The target is an Xcc1710-like domain-containing protein from Legionella. Its binding site spans strands, helices and loops, mixing hydrophobic side chains with charged ones.

Target sequence: MQINLEAHDPYAVEAYSDTAIQINATLYTQSLVVSTHELISEWPVRRIEELSDNTLASLLKHQPEIILIGHGVTGQFAPPAIYQQLTAQRMALECMSIGAACRTYNVLLSEGRRVVLGIIL

The starting design is a minibinder of 69 residues: SALQRALDLSRRAALALKDLEENNQLIVKVWKENGVPTDVAIENYEFTRSRVLEVGRSNRKAKARAEAQ

The predicted pose of the binder on its target:
């Protein structure tokens, strides 16, 4: 079932489901990274615990202040070392449900915050 | 109208803030259950929460301006 969102900003999420994200009238069914700068449609992350320096690079590219990751496994988070690494660089990380991440991302975009969204599908 | 738009943005921001607060509480619980040292969990919570407190601030200001008109 697809959930529609208000998407007034460039690269805002227009709709989401457990298996797909719609941005700029395009439906994406693979893990992605999106911000106001770009959309990377082939992010090689399948599980939140797989985050590492290599896969983080796509999230960090444009120096965000807030990193949101949406995924489908309640109660699982990025490794604590990743959180500590990002905190040392003054970047906040939130790993949450796909829906919560998409909604929070759209709000932060509307406020002009430097936010990046990673979606693991 | 400007008021209706401001109310919509404020509602969305309030829901996002609720999601963030619940998520921050969940990660603290999960880390404690998995043996992450308490000082590490508290430090992460405090830092993340400090960034979260700013969510919705400009949308709440827009709502206040619209209500004053």

All structures and binding changes here are computed predictions, not measurements. The binder's first helix runs from the target's Glu6, past Thr104 and Met96, to Phe77 and Tyr83, and its second returns across Ala92 toward Glu111. Each variant is made from, and compared with, the best design so far, called the incumbent.

By the model's reckoning, the leucine 15 to glutamine variant is a stronger binder than the start. Neither side chain at this first-helix position touches the target steadily, though binder Arg12 gains packing against target Glu6. A polar amide may simply suit an exposed position better. This variant becomes the incumbent.

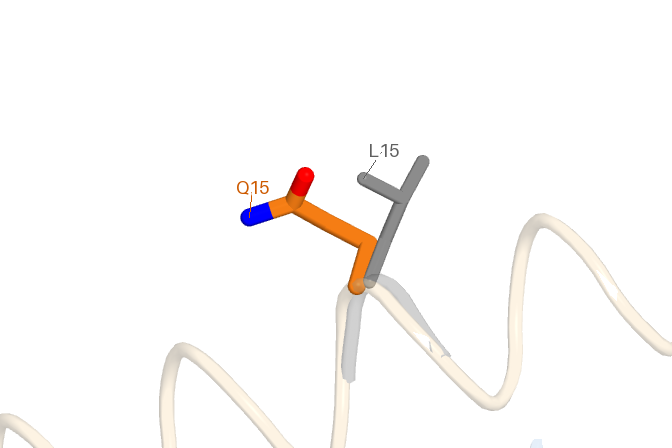
Leucine 15 to glutamine, with the old side chain gray and the new one orange; target residues, blue in close-ups, are too distant to appear here. These views use one predicted model apiece and draw its polar contacts as dashes; only those that persist from model to model count as bonds in the text.

For this binder, alanine 16 to leucine is predicted to hinder binding severely. Leucine still rests on the target's Thr104 and Val107, but despite new contacts elsewhere, binder Leu20 loses Met96 and Thr104, and binder Arg12 loses its salt bridge to Glu6. The extra bulk probably props the helix away.

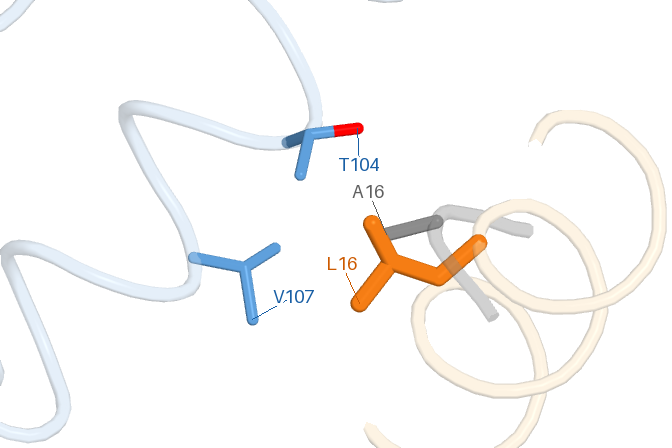
Alanine 16 to leucine, beside target Thr104 and Val107.

Leucine 20 to phenylalanine is classed as strongly affinity-reducing in the prediction. Leucine, midway along the first helix, fits against the target's Glu94, Met96 and Thr104, whereas phenylalanine keeps only Glu94. A rigid ring seems a poor match for this space.

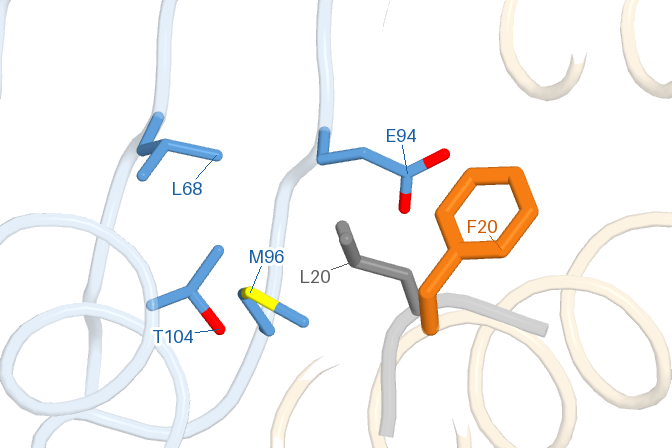
Leucine 20 to phenylalanine, among target Leu68, Glu94, Met96 and Thr104.

The alanine 16 to glycine variant is modelled as a far weaker binder than the incumbent. The methyl group that met target Thr104 and Val107 is gone, and the binder cannot be placed reliably. Glycine likely costs both packing and helix stability.

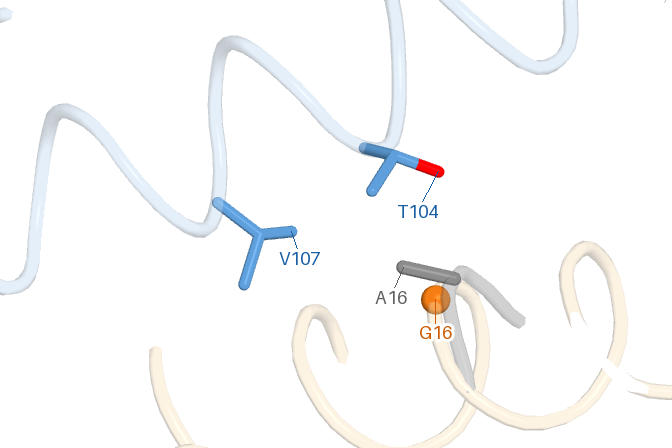
Alanine 16 to glycine, beside target Thr104 and Val107.

Changing asparagine 44 to threonine, in the second helix, is expected to hinder binding. Asparagine only grazes the target's Tyr83 and Thr87, while threonine packs against Tyr83. That added contact does not explain the decline, though threonine's modest helix propensity might contribute.

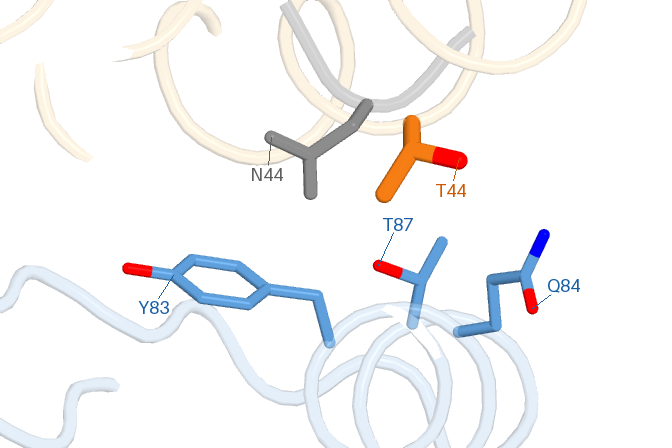
Asparagine 44 to threonine, near target Tyr83, Gln84 and Thr87.

For tryptophan 31 to isoleucine, the computed verdict is reduced affinity. Tryptophan, late in the first helix, lies against target Pro80 and Tyr83, but isoleucine finds no steady partner, perhaps for lack of reach. The binder shifts, gaining some contacts while its Arg12 loses the Glu6 salt bridge, its Ala16 leaves Val107, and its Asn23 loses a hydrogen bond to Glu94.

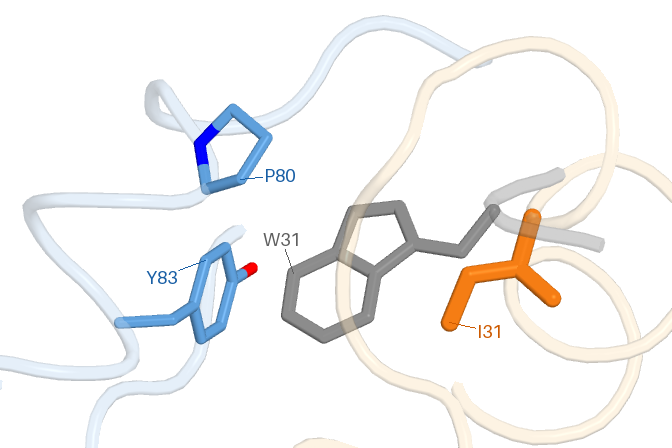
Tryptophan 31 to isoleucine, with target Pro80 and Tyr83.

By the model's reckoning, the isoleucine 27 to glutamate variant binds far more weakly than the incumbent. Isoleucine sits against the target's Phe77 and Tyr83, and with glutamate no trustworthy arrangement emerges. Burying a carboxylate beside these rings would presumably strip away its water with little compensation.

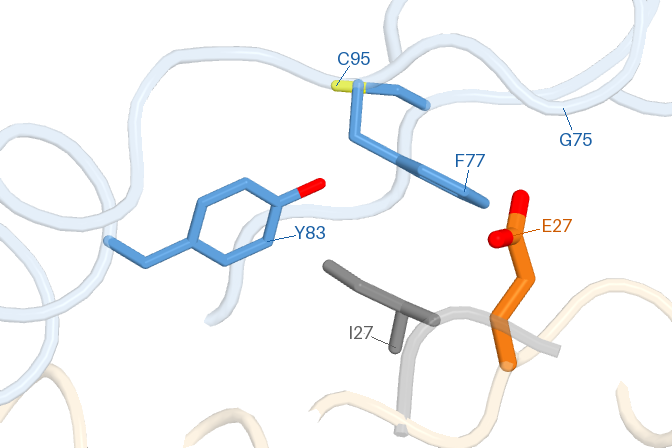
Isoleucine 27 to glutamate, laid onto the earlier design's pose, with target Gly75, Phe77, Tyr83 and Cys95.

Aspartate 19 to asparagine is predicted to hinder binding greatly. Aspartate touches target Ala100 and forms a salt bridge with Arg103. Asparagine instead hydrogen-bonds to Thr104, and binder Leu20 slips off Met96. Because the two side chains are nearly the same size, the lost charge is the likely cause.

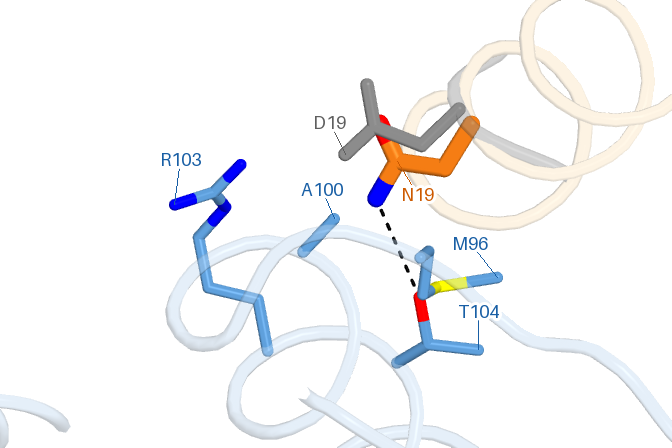
Aspartate 19 to asparagine, with target Met96, Ala100, Arg103 and Thr104.

The prediction classes asparagine 44 to leucine as affinity-reducing. Leucine replaces asparagine's glancing contacts with packing against target Tyr83, Gln84 and Thr87. The contacts alone do not account for the result, a reminder that touching more of the target need not help.

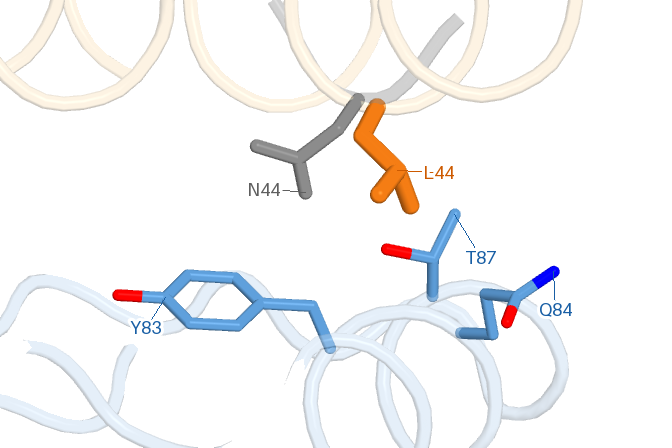
Asparagine 44 to leucine, near target Tyr83, Gln84 and Thr87.

The leucine 20 to lysine variant is computed to be a much weaker binder than the incumbent. Lysine forms a salt bridge with target Glu94 but gives up Met96 and Thr104, and binder Ala16 loses Val107. The new charge pair apparently cannot replace leucine's nonpolar fit.

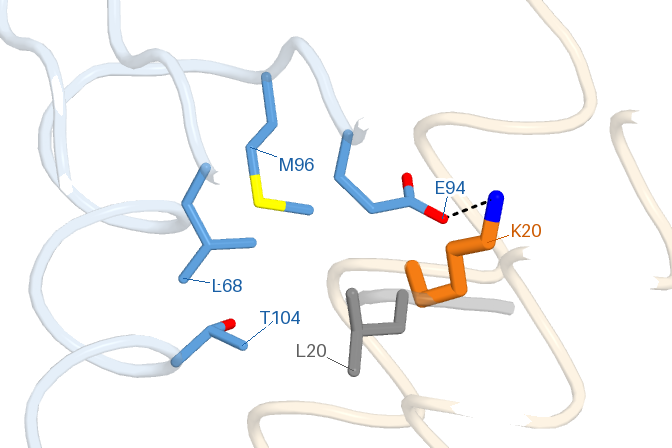
Leucine 20 to lysine, among target Leu68, Glu94, Met96 and Thr104.

For this binder, asparagine 44 to isoleucine hinders predicted binding. Isoleucine presses on target Tyr83 and Gln84, along the helix that asparagine only brushes, while binder Trp31 loses Pro80. As with threonine and leucine, closer packing from this position toward Tyr83 brings no benefit.

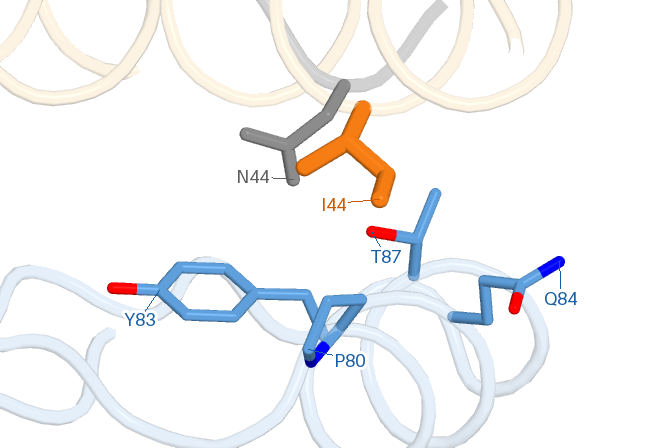
Asparagine 44 to isoleucine, near target Pro80, Tyr83, Gln84 and Thr87.

Alanine 16 to valine falls in the affinity-reducing class, as modelled. Valine keeps alanine's contacts with target Thr104 and Val107, and binder Arg51 gains a backbone hydrogen bond with Arg113. No lost contact explains the result, but a milder penalty than leucine's is consistent with limited room.

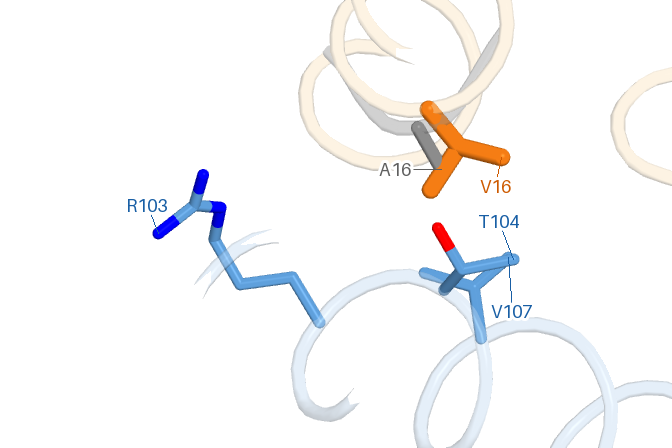
Alanine 16 to valine, beside target Arg103, Thr104 and Val107.

By the model's reckoning, the tryptophan 31 to methionine variant is a far stronger binder than the incumbent. Methionine keeps target Tyr83 and exchanges Pro80 for Phe77. The binder shifts, bringing its Leu26 and Val30 onto Gly75 and its Val40 onto Tyr83. Its Arg12, Ala16 and Asn23 suffer the same losses as with isoleucine 31, so the difference may be that a long, flexible side chain can stay against the aromatic rings. This variant, carrying Gln15 and Met31, becomes the incumbent.

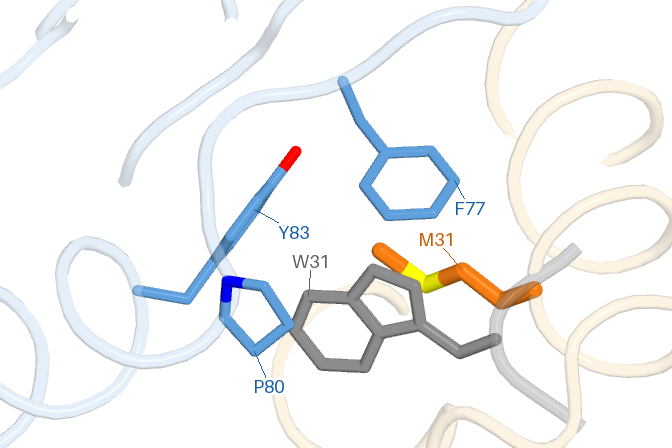
Tryptophan 31 to methionine, with target Phe77, Pro80 and Tyr83.

Asparagine 44 to histidine is expected to hinder binding sharply. In the incumbent's shifted pose, asparagine lies against target Ala92 and Leu93 and hydrogen-bonds to the Leu93 backbone. Histidine instead meets Tyr83 and bonds to Thr87. The binder moves again, recovering some earlier contacts while its Asp19 leaves Ala100 and its Leu20 leaves Met96. The ring probably cannot reproduce the small amide's fit against the strand.

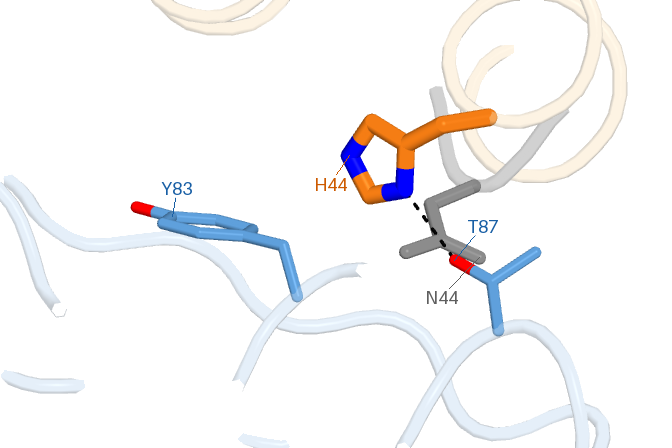
Asparagine 44 to histidine, with the old binder laid onto the new pose, near target Tyr83 and Thr87.

Alanine 13 to isoleucine is classed as affinity-enhancing in the prediction. Both side chains only skim target Val107, so the benefit may be indirect. Binder Ile27 gains Gly75 and binder Ser58 hydrogen-bonds to Glu111. The binder's Asp8 also parts from Glu6, possibly easing repulsion, although its Ala16 loses Thr104. The substitution joins the incumbent.

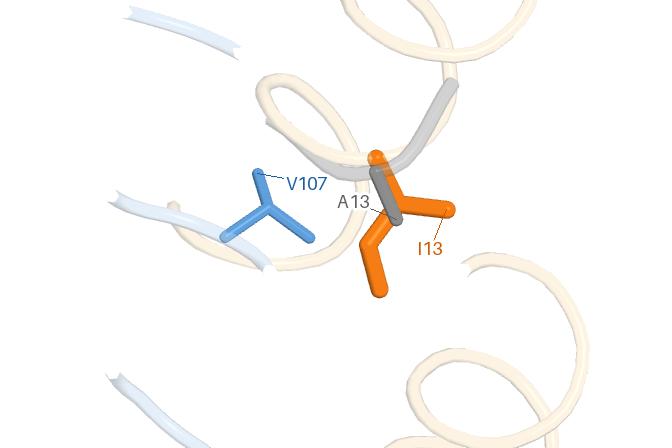
Alanine 13 to isoleucine, near target Val107.

The leucine 20 to aspartate variant is modelled as a far weaker binder than the incumbent. Leucine now rests on target Glu94 and Thr104, and with aspartate the binder's placement becomes uncertain. The short acid probably both sacrifices packing and repels Glu94.

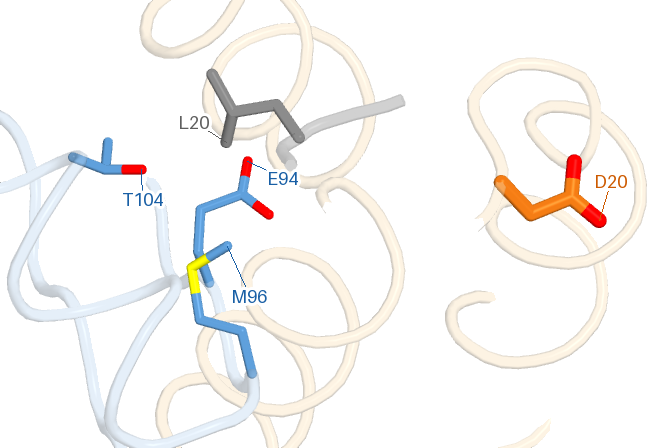
Leucine 20 to aspartate, laid onto the earlier design's pose, with target Glu94, Met96 and Thr104.

The best design overall combines alanine 13 to isoleucine, leucine 15 to glutamine and tryptophan 31 to methionine. It is predicted to bind far better than the start, and its interface is modelled with confidence.

Final sequence: SALQRALDLSRRIAQALKDLEENNQLIVKVMKENGVPTDVAIENYEFTRSRVLEVGRSNRKAKARAEAQ

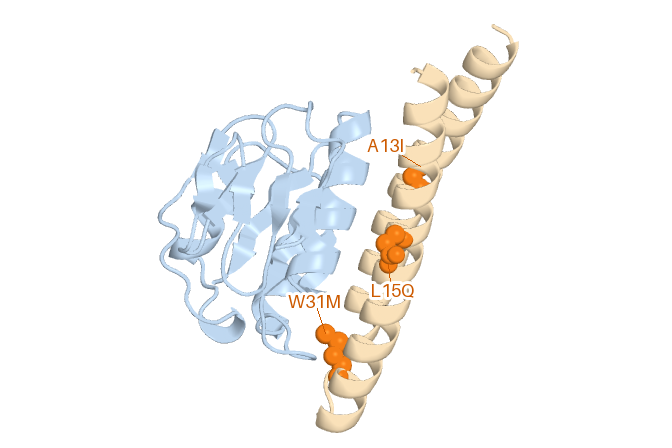
The whole final complex, with the target pale blue, the binder pale orange and the side chains that differ from the start as orange spheres.

Against this target, the predictions favor a hydrophobic first-helix face, with binder Leu26, Ile27, Val30 and Met31 covering the target's Gly75, Phe77 and Tyr83. At position 31, flexible methionine does better than either tryptophan or isoleucine. Near the middle of the helix, they favor leucine at 20, against target Glu94 and Thr104, and a negative charge at 19, paired with Arg103. Alanine is the best residue tried at 16, while Ile13 and Gln15 appear to help indirectly.

On the second helix, the preferred residue at 44 is asparagine, whose amide reaches the target's Leu93 backbone in the final pose. Binder Phe47 and Thr48 cover target Ile66, and binder Arg12, Arg51 and Glu54 form salt bridges with Glu6, Glu65 and Arg113 respectively, though no variant tests these.

The predictions disfavor charge at 20 or 27, an aromatic ring at 20, loss of the charge at 19, glycine or added bulk at 16, and replacements at 44 that lean toward target Tyr83. Throughout, a side chain's fit within the whole interface seems to matter more than any contact it adds.